# Designing a minibinder against a DUF4158 domain

The target is a DUF4158 domain-containing protein from the Bacillus cereus group.

Target sequence: MVSMQETAYPRLKSCPNYKELEKLFSPTSSEISWVKQKARNPFSQLGLLTMLKTFQCLNYFLPIRDTSSVIIEHIARKAKLDSPDQAEWDSYHRSGTGIRQIAMIREYRQAKIFNNQTHQIM

Starting binder sequence: QLEEFRKIYYDIIKKVRSKEFLDEIESNGGFLEIDIDDLNNSDKKIKVIAQIFEKDGKYIIIIQLYLLDKDDDILEDLQSIIRIPIQ

Co-folded model of the target and the binder:
Amino acid sequence: MVSMQETAYPRLKSCPNYKELEKLFSPTSSEISWVKQKARNPFSQLGLLTMLKTFQCLNYFLPIRDTSSVIIEHIARKAKLDSPDQAEWDSYHRSGTGIRQIAMIREYRQAKIFNNQTHQIM
Amino acid sequence: QLEEFRKIYYDIIKKVRSKEFLDEIESNGGFLEIDIDDLNNSDKKIKVIAQIFEKDGKYIIIIQLYLLDKDDDILEDLQSIIRIPIQ
């Protein structure tokens, strides 16, 4: 019998298999269009798209620096975006872009929910 | 400013178990974003992002603090994941 005091929280696998990548982390055409509308350059688009897909899986925002490269590379391949090099990732992580993108994803989810009972507080 | 940043972080980590802090996060839909602007060095600010969700009779709290310059570039950051039984 498993423990009744399970304290685990949702986490991403460090190496999801091909089936899990396809099922959980393949962006839709509308999601790809949305990130291209909201972010100016390919690596900011990849950052935004990655956080969207991982948030859909986790229900909380995981920083990209804590996201497996296997997942990021899968998303980049599906969206036909170049993967940033380490210097480009370091620049993204030092900027406040990821913080602003969290707000964009919260707003995006609210637009998809036809419900006036939900309020975003920033 | 780095010392002040870490002091604020530890103060927040002490507070996350309080009913007041948990109620505030829950009243904001499990997501709280706060700017702290009154640092001794006025060209920097602290952003706090707190996320909470409930699982298996426990709160899972993710606390992220960022020390930002005037251009919102991140100078330093700290993160904690905290598990609190619901009593």
């Amino acid at each position: 019998m498993v423990s009744m005091q399970e304290t685990a929280y949702p986490r991403l696998k460090s190496c999801p298999n091909y089936k899990e990548l396809e099922k959980l982390f393949s962006p839709t055409s509308s999601e790809i269009s949305w990130v291209k509308q909201k972010a100016r350059n390919p690596f900011s688009q990849l950052g935004l798209l990655t956080m969207l897909k991982t948030f859909q899986c986790l229900n909380y925002f995981l920083p990209i620096r804590d996201t497996s490269s296997v997942i990021i590379e899968h998303i980049a391949r599906k969206a036909k975006l170049d993967s940033p090099d380490q210097a480009e990732w370091d620049s993204y992580h030092r900027s406040g872009t990821g913080i602003r993108q969290i707000a964009m994803i919260r707003e995006y989810r609210q637009a998809k929910i036809f419900n006036n009972q939900t309020h975003q507080i920033m | 400013q780095l010392e002040e940043f870490r002091k604020i972080y530890y103060d927040i980590i002490k507070k996350v178990r309080s009913k007041e802090f948990l109620d505030e996060i829950e009243s904001n839909g499990g997501f709280l974003e706060i700017d702290i602007d009154d640092l001794n060095n006025s060209d920097k600010k602290i952003k706090v992002i707190a996320q909470i969700f409930e699982k298996d009779g426990k709160y899972i709290i993710i606390i992220q603090l960022y020390l930002l310059d005037k251009d919102d570039d991140i100078l330093e950051d700290l993160q904690s994941i905290i598990r609190i039984p619901i009593q």

All structures and changes in binding below are predictions, not measurements.

## 1. I74->V and Q79->H

The binder mutant with I74->V and Q79->H is predicted to bind about as tightly as the starting design, which remains the best so far. In a binder loop, V74 keeps isoleucine's backbone hydrogen bond and contact with target R94, but no longer lies against target S95 and I99. On strand 4, H79 grazes target D66 where glutamine grazed target P63. The binder also settles differently, at no apparent net cost.

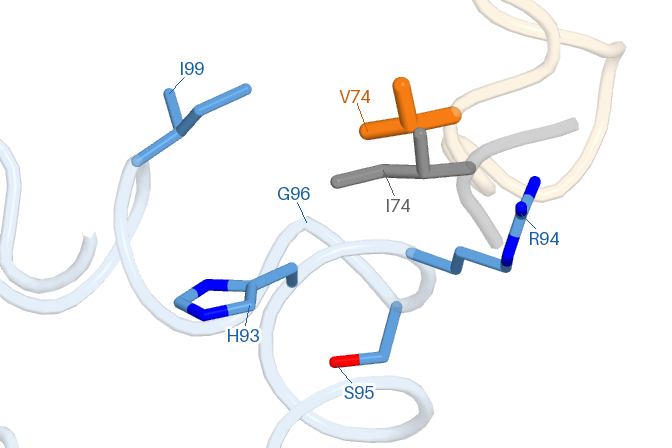
I74->V near target R94, S95 and I99, with the old side chain gray, the new one orange and target residues blue. Each close-up shows one of several predicted models, with close polar atoms joined by dashes; the description keeps to bonds found in a majority of the models.

## 2. I74->L and R83->F

Think of I74->L with R83->F as a predicted downgrade to binding. The mutant cannot be placed reliably on the target, so its contacts are unknown. Leucine branches differently from isoleucine and may fit poorly beside target R94. Phenylalanine removes a positive charge near target R11 but puts a rigid ring where R83 met target Y9. Either could be responsible.

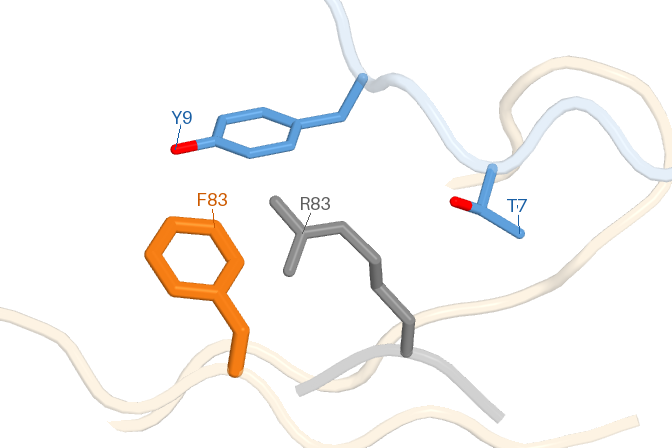
R83->F, overlaid on the earlier pose, near target T7 and Y9.

## 3. K47->L and D77->E

It seems from the prediction that the K47->L, D77->E mutant binds about as strongly as the best design so far, and it is not kept. On strand 2, leucine rests against target I99 as lysine did, suggesting that this contact needs only hydrocarbon. On strand 4, the longer E77 preserves aspartate's salt bridge to target R65, although the binder moves somewhat.

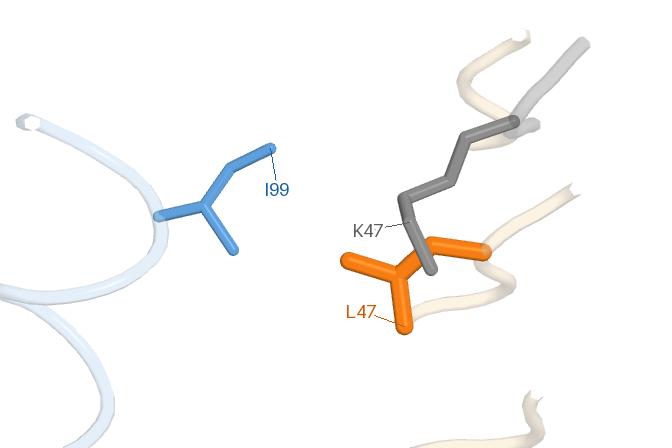
K47->L beside target I99.

## 4. Q51->M, I62->S and I81->T

When it comes to Q51->M, I62->S and I81->T, predicted binding gets worse. No dependable complex emerges. Binder Q51 on strand 2 lay against target Y60 and F61 and hydrogen-bonded to the latter's backbone, a bond methionine is ill suited to replace. Serine and threonine also shrink the nonpolar surface that binder I62 and I81 offered target Y60 and Y9, respectively. Each is a plausible loss.

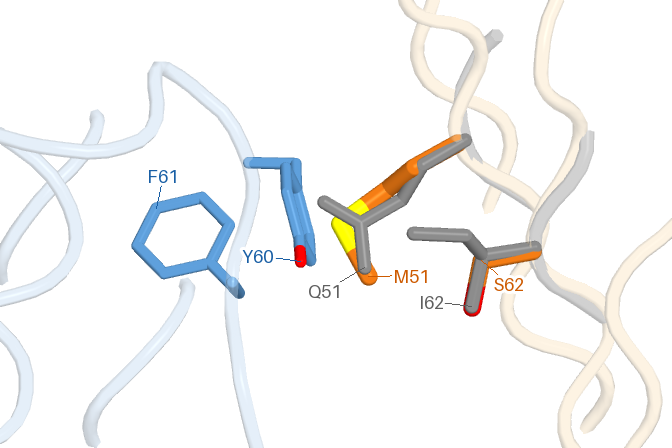
Q51->M and I62->S, overlaid on the earlier pose, near target Y60 and F61.

## 5. F53->L and D72->E

With F53->L and D72->E, predicted binding is enhanced, and this mutant becomes the best design so far. On strand 2, L53 keeps phenylalanine's contacts with target P10 and Y60 while trading target Y9 for N59. In the loop, E72 retains the backbone hydrogen bond to target G96 and adds a salt bridge to target R100, probably through its longer reach. Binder R83 also no longer crowds the like charge of target R11. The credit cannot be divided between the mutations.

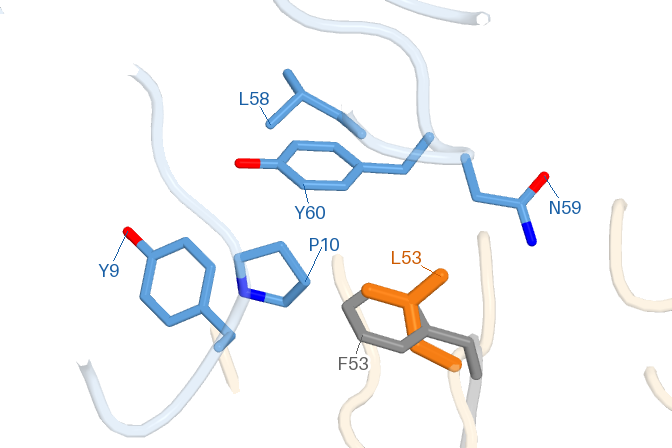
F53->L among target Y9, P10, N59 and Y60.

## 6. L53->N, D73->T and R83->P

In the modelling, the L53->N, D73->T, R83->P mutant binds far less favorably than the best design so far. Its position on the target is uncertain. Asparagine puts a polar amide where leucine met the rings of target P10 and Y60. Binder D73 and R83 only brushed the target, but proline lacks a backbone NH and could distort strand 4.

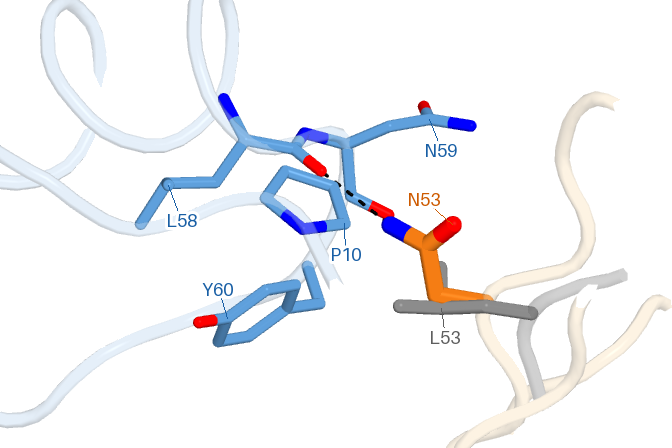
L53->N near target P10, N59 and Y60.

## 7. I49->V, E72->D and I74->Q

The mutant carrying I49->V, E72->D and I74->Q is expected to bind much less tightly than the best design so far. It has no trustworthy placement. Binder I49 hardly reached target I99 and I102. Aspartate at 72 probably forfeits the salt bridge to target R100, though the starting design docked with it. Glutamine at 74 replaces a branched hydrophobe beside target S95 and I99 with a flexible polar chain, which may matter more.

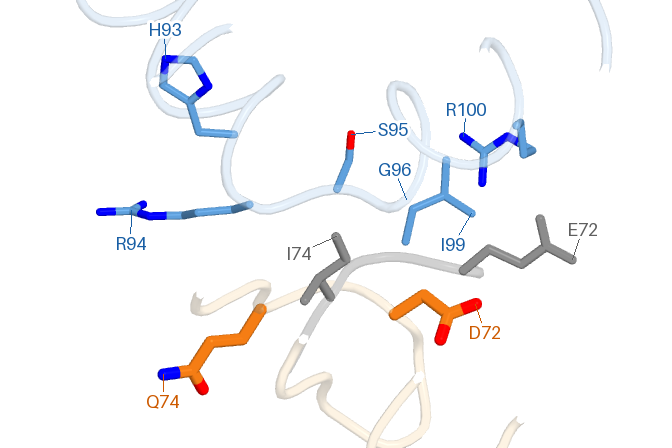
I74->Q and E72->D near target R94, G96, I99 and R100.

## 8. E33->A and L53->A

Think of E33->A with L53->A as a large downgrade to computed binding. Again, the complex is poorly defined. Binder E33 on strand 1 merely skimmed target I99, whereas L53 sat against target P10, N59 and Y60. Alanine would leave a gap there. Together with mutant 6, this suggests that position 53 needs nonpolar bulk, although neither changes it alone.

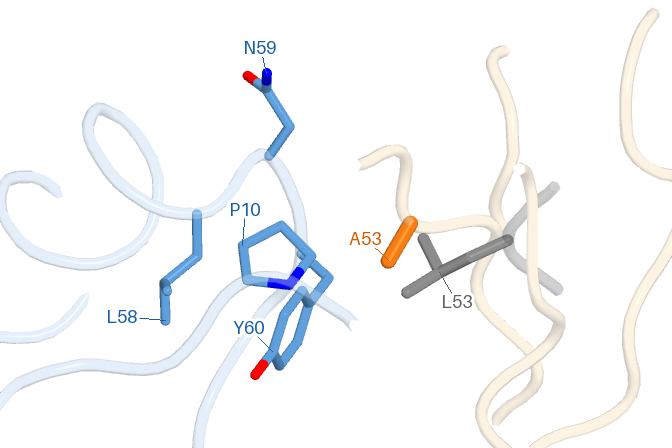
L53->A near target P10, N59 and Y60.

## 9. K55->Q and D73->N

The K55->Q, D73->N mutant seems, by prediction, to bind about as strongly as the best design so far, which stays. On strand 2, Q55 leans on target P10, where lysine had no persistent contact in that design. In the loop, N73 grazes target R94 and S95 much as aspartate did. The added contact brings no evident gain.

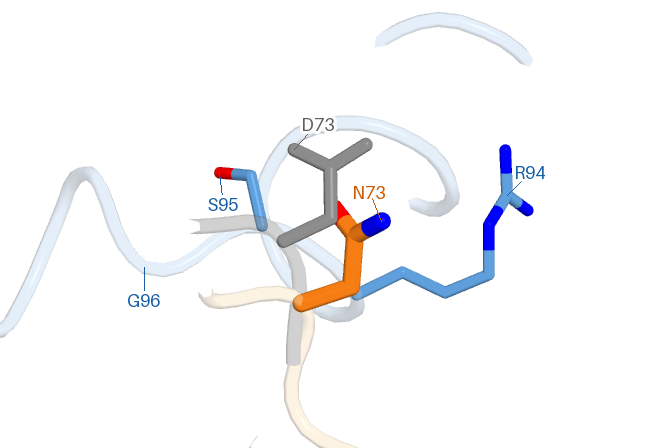
D73->N near target R94, S95 and G96.

## 10. Q51->A, E72->D and Q79->A

Now, with Q51->A, E72->D and Q79->A, predicted binding gets much worse. The modelling settles on no clear arrangement. Alanine cannot supply binder Q51's hydrogen bond to target F61 or cover target Y60 as fully, and D72 probably falls short of target R100. Binder Q79 had only glancing contacts with target P63 and D66, so the other mutations are likelier causes.

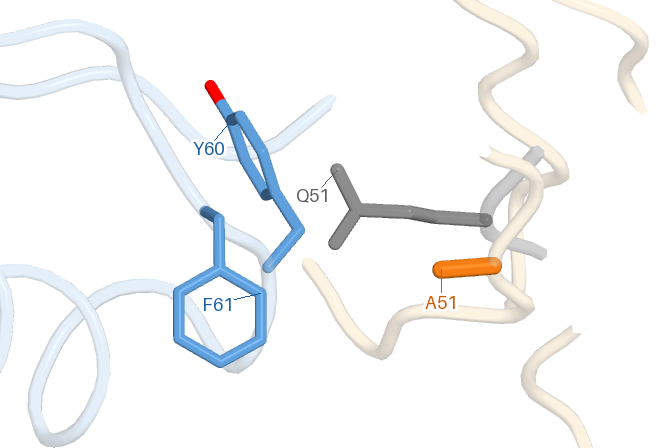
Q51->A, overlaid on the earlier pose, near target Y60 and F61.

## 11. I60->V and D73->N

With I60->V and D73->N, predicted binding is preserved, and the best design so far is unchanged. On strand 3, valine is one carbon smaller than isoleucine yet still meets target Y9. Binder N73 keeps aspartate's faint contacts with target R94, S95 and G96, so the charge here appears dispensable.

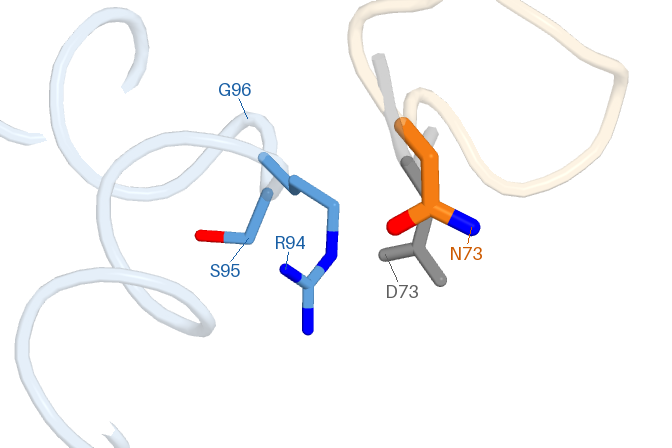
D73->N beside target R94 through G96.

## 12. F31->V, K55->R and D73->T

In the modelled complex, the F31->V, K55->R, D73->T mutant binds about as favorably as the best design so far and does not replace it. On strand 1, V31 keeps phenylalanine's contacts with target F61 and R106, loses target I102, and gains a backbone hydrogen bond to target R106. Binder N28 and E33 also engage that arginine, while binder E72 loses its backbone bond to target G96. R55 and T73 only skim the target. Gains and losses may cancel.

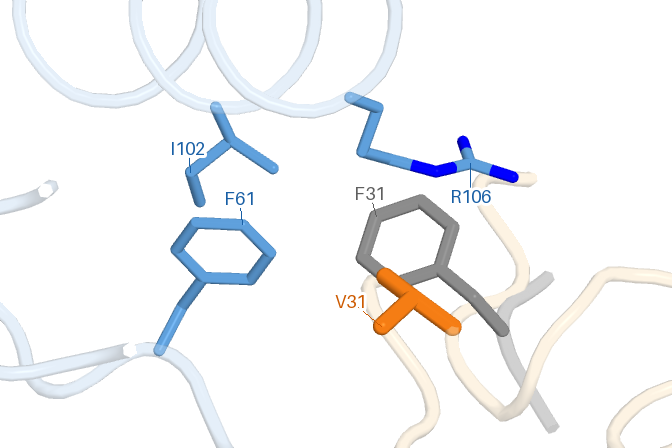
F31->V near target F61, I102 and R106.

## 13. K55->E and I74->V

The mutant with K55->E and I74->V is predicted to bind far more tightly, and becomes the best design so far. Binder E55 lightly touches target P10 and R11, bringing a negative charge toward an arginine that would repel lysine. Binder L53 now contacts target R11, the backbone of binder E54 hydrogen-bonds to it, and binder I60 moves from target Y9 to P10.

V74 keeps its backbone bond to target R94 and rests against that residue instead of target S95 and I99, while binder E72 loses its bond to target G96. Since I74->V brought no gain in mutant 1, the charge reversal is the likelier driver, though it is not tested alone.

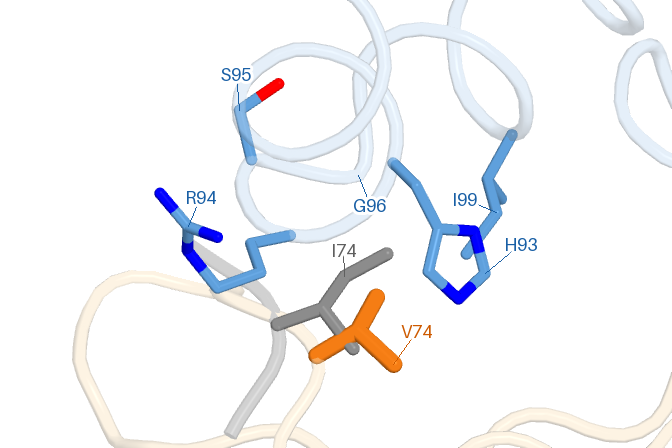
I74->V near target R94, S95 and I99.

## 14. D73->N and Q79->H

Think of D73->N with Q79->H as a major predicted downgrade. In the best design so far, binder Q79 lies against target Y9 and hydrogen-bonds to it. Histidine gives this up and only brushes target V2 and M4. Binder L53 and E54 also lose target R11, and binder I62 loses target P10. N73's contacts are unchanged, and it was tolerated earlier, which points to histidine fitting poorly in these surroundings.

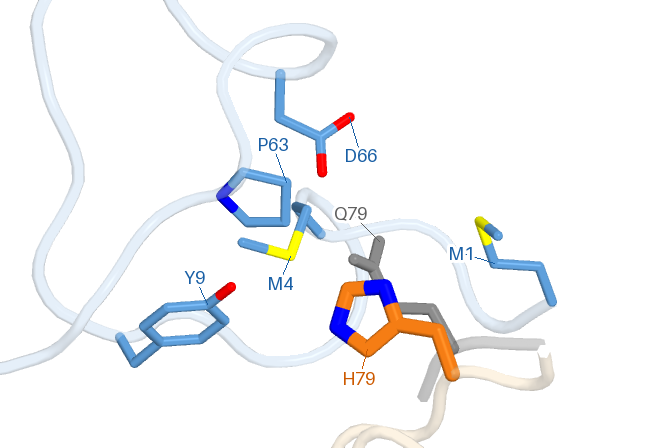
Q79->H near target M4, Y9, P63 and D66.

## 15. S42->K, Q64->N and Q79->H

It seems from the prediction that the S42->K, Q64->N, Q79->H mutant binds more strongly, making it the best design so far. On strand 3, Q64 rested on target P63, whereas the shorter N64 hydrogen-bonds to target Y9. H79 gives up glutamine's bond to that tyrosine but lies against target T7 and Y9 and bonds to the T7 backbone. Binder E55 gains a salt bridge to target R11, although binder E54 and R83 lose hydrogen bonds to target R11 and A8, respectively.

Loop position 42 has no lasting target contact before or after. The contrast with mutant 14 suggests that histidine works here because N64 takes over the bond to target Y9.

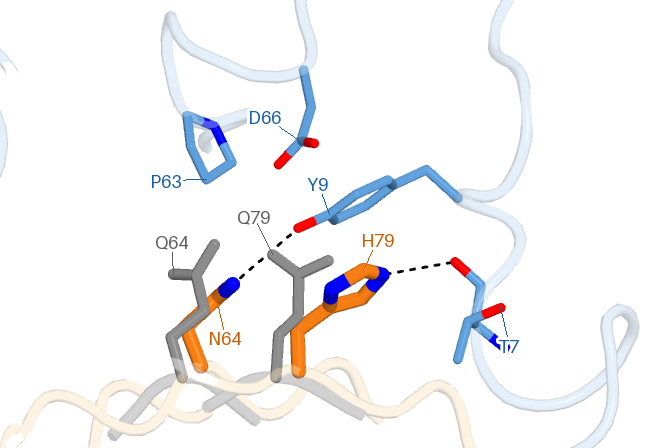
Q79->H and Q64->N near target T7, Y9 and P63.

## 16. E33->M, Q51->M and E72->L

When it comes to E33->M, Q51->M and E72->L, computed binding gets far worse. The mutant cannot be positioned with confidence. Binder E33 and E72 had only marginal contacts by this stage, so suspicion falls on losing Q51's hydrogen bond to target F61. Replacing acidic side chains with greasy ones near a basic target surface may also hurt.

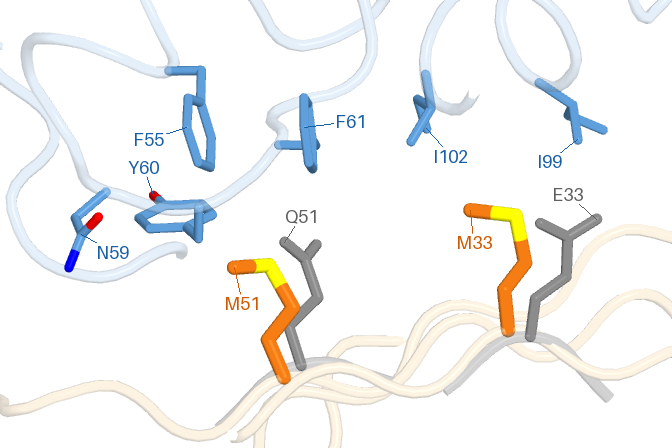
Q51->M and E33->M, overlaid on the earlier pose, near target Y60, F61 and I99.

## 17. V16->A and D73->N

With V16->A and D73->N, predicted binding is preserved, and the mutations are not carried forward. Binder position 16, in helix 1, has no sustained target contact as valine or alanine. N73 grazes target R94 and S95 just as aspartate does, further evidence that it was not the problem in mutant 14.

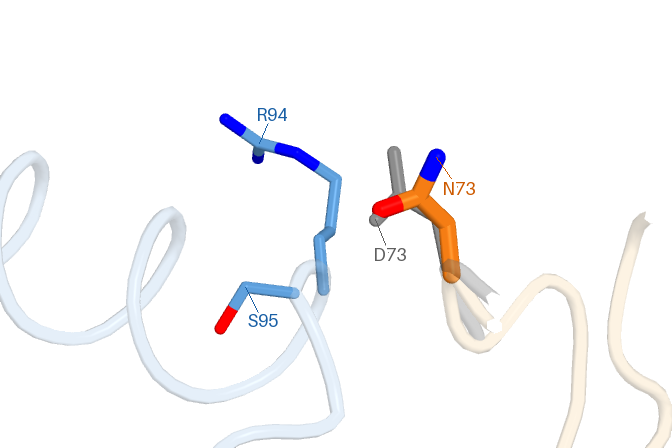
D73->N near target R94 and S95.

## 18. Q51->A and I81->V

In the modelling, the Q51->A, I81->V mutant binds far less favorably than the best design so far. No reliable complex is found. Alanine again removes the amide that bonds to target F61. Binder I81 lay against target E6, T7, Y9 and P10, with a backbone hydrogen bond to E6. Valine could keep that bond but would fill less space, so both mutations may contribute.

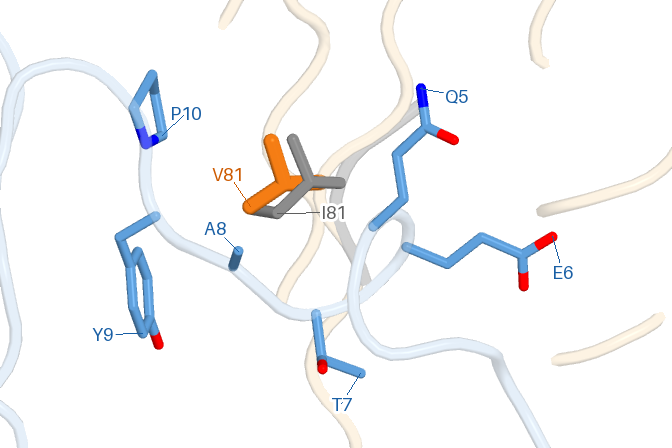
I81->V, overlaid on the earlier pose, near target E6, T7, Y9 and P10.

## The best design and what the target wants

Mutant 15 is the best overall, with a confidently modelled interface and far better predicted binding than the start. It carries S42->K, F53->L, K55->E, Q64->N, D72->E, I74->V and Q79->H.

Final binder sequence: QLEEFRKIYYDIIKKVRSKEFLDEIESNGGFLEIDIDDLNNKDKKIKVIAQILEEDGKYIIIINLYLLDKDEDVLEDLHSIIRIPIQ

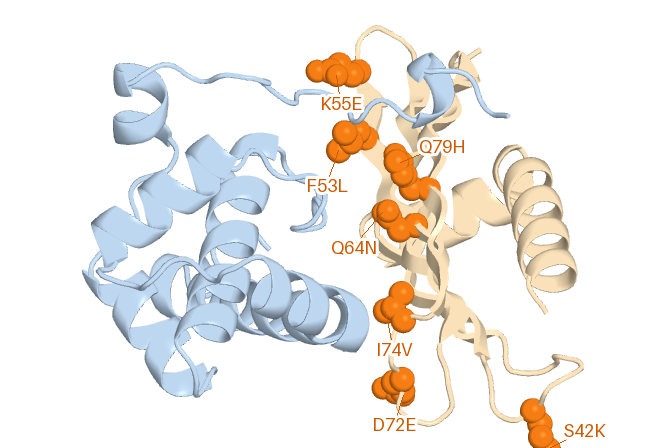
The whole final complex, with the target pale blue, the binder pale orange and side chains that differ from the start as orange spheres.

The predictions favor a binder sheet that covers target Y9, P10, Y60 and F61 with aliphatic side chains and well-placed polar groups. Binder L53, I60, I62 and I81 supply the nonpolar surface. Binder Q51 bonds to the target F61 backbone, and every mutant replacing it fares worse, though always with other mutations present.

Along the target's N-terminal stretch, the predictions favor binder N64 together with H79, bonding to target Y9 and T7. The backbone of binder I81 pairs with target E6, and binder R83 bonds to the target Q5 backbone. Acidic side chains at binder 55 and 77 suit target R11 and R65, while the bridge from binder E72 to target R100 does not persist.

Elsewhere, a branched hydrophobe such as valine suits binder 74 beside target R94, binder K47 and Y66 cover target I99, and binder F31 meets target F61, I102 and R106. Positions 31, 47, 60 and 73 tolerate the substitutions seen in the neutral mutants.

With the caveat that mutations always came in groups, the predictions argue against losing the amide at binder 51, small or polar residues at 53, trimming 62 or 81, leucine or glutamine at 74, and histidine at 79 without asparagine at 64.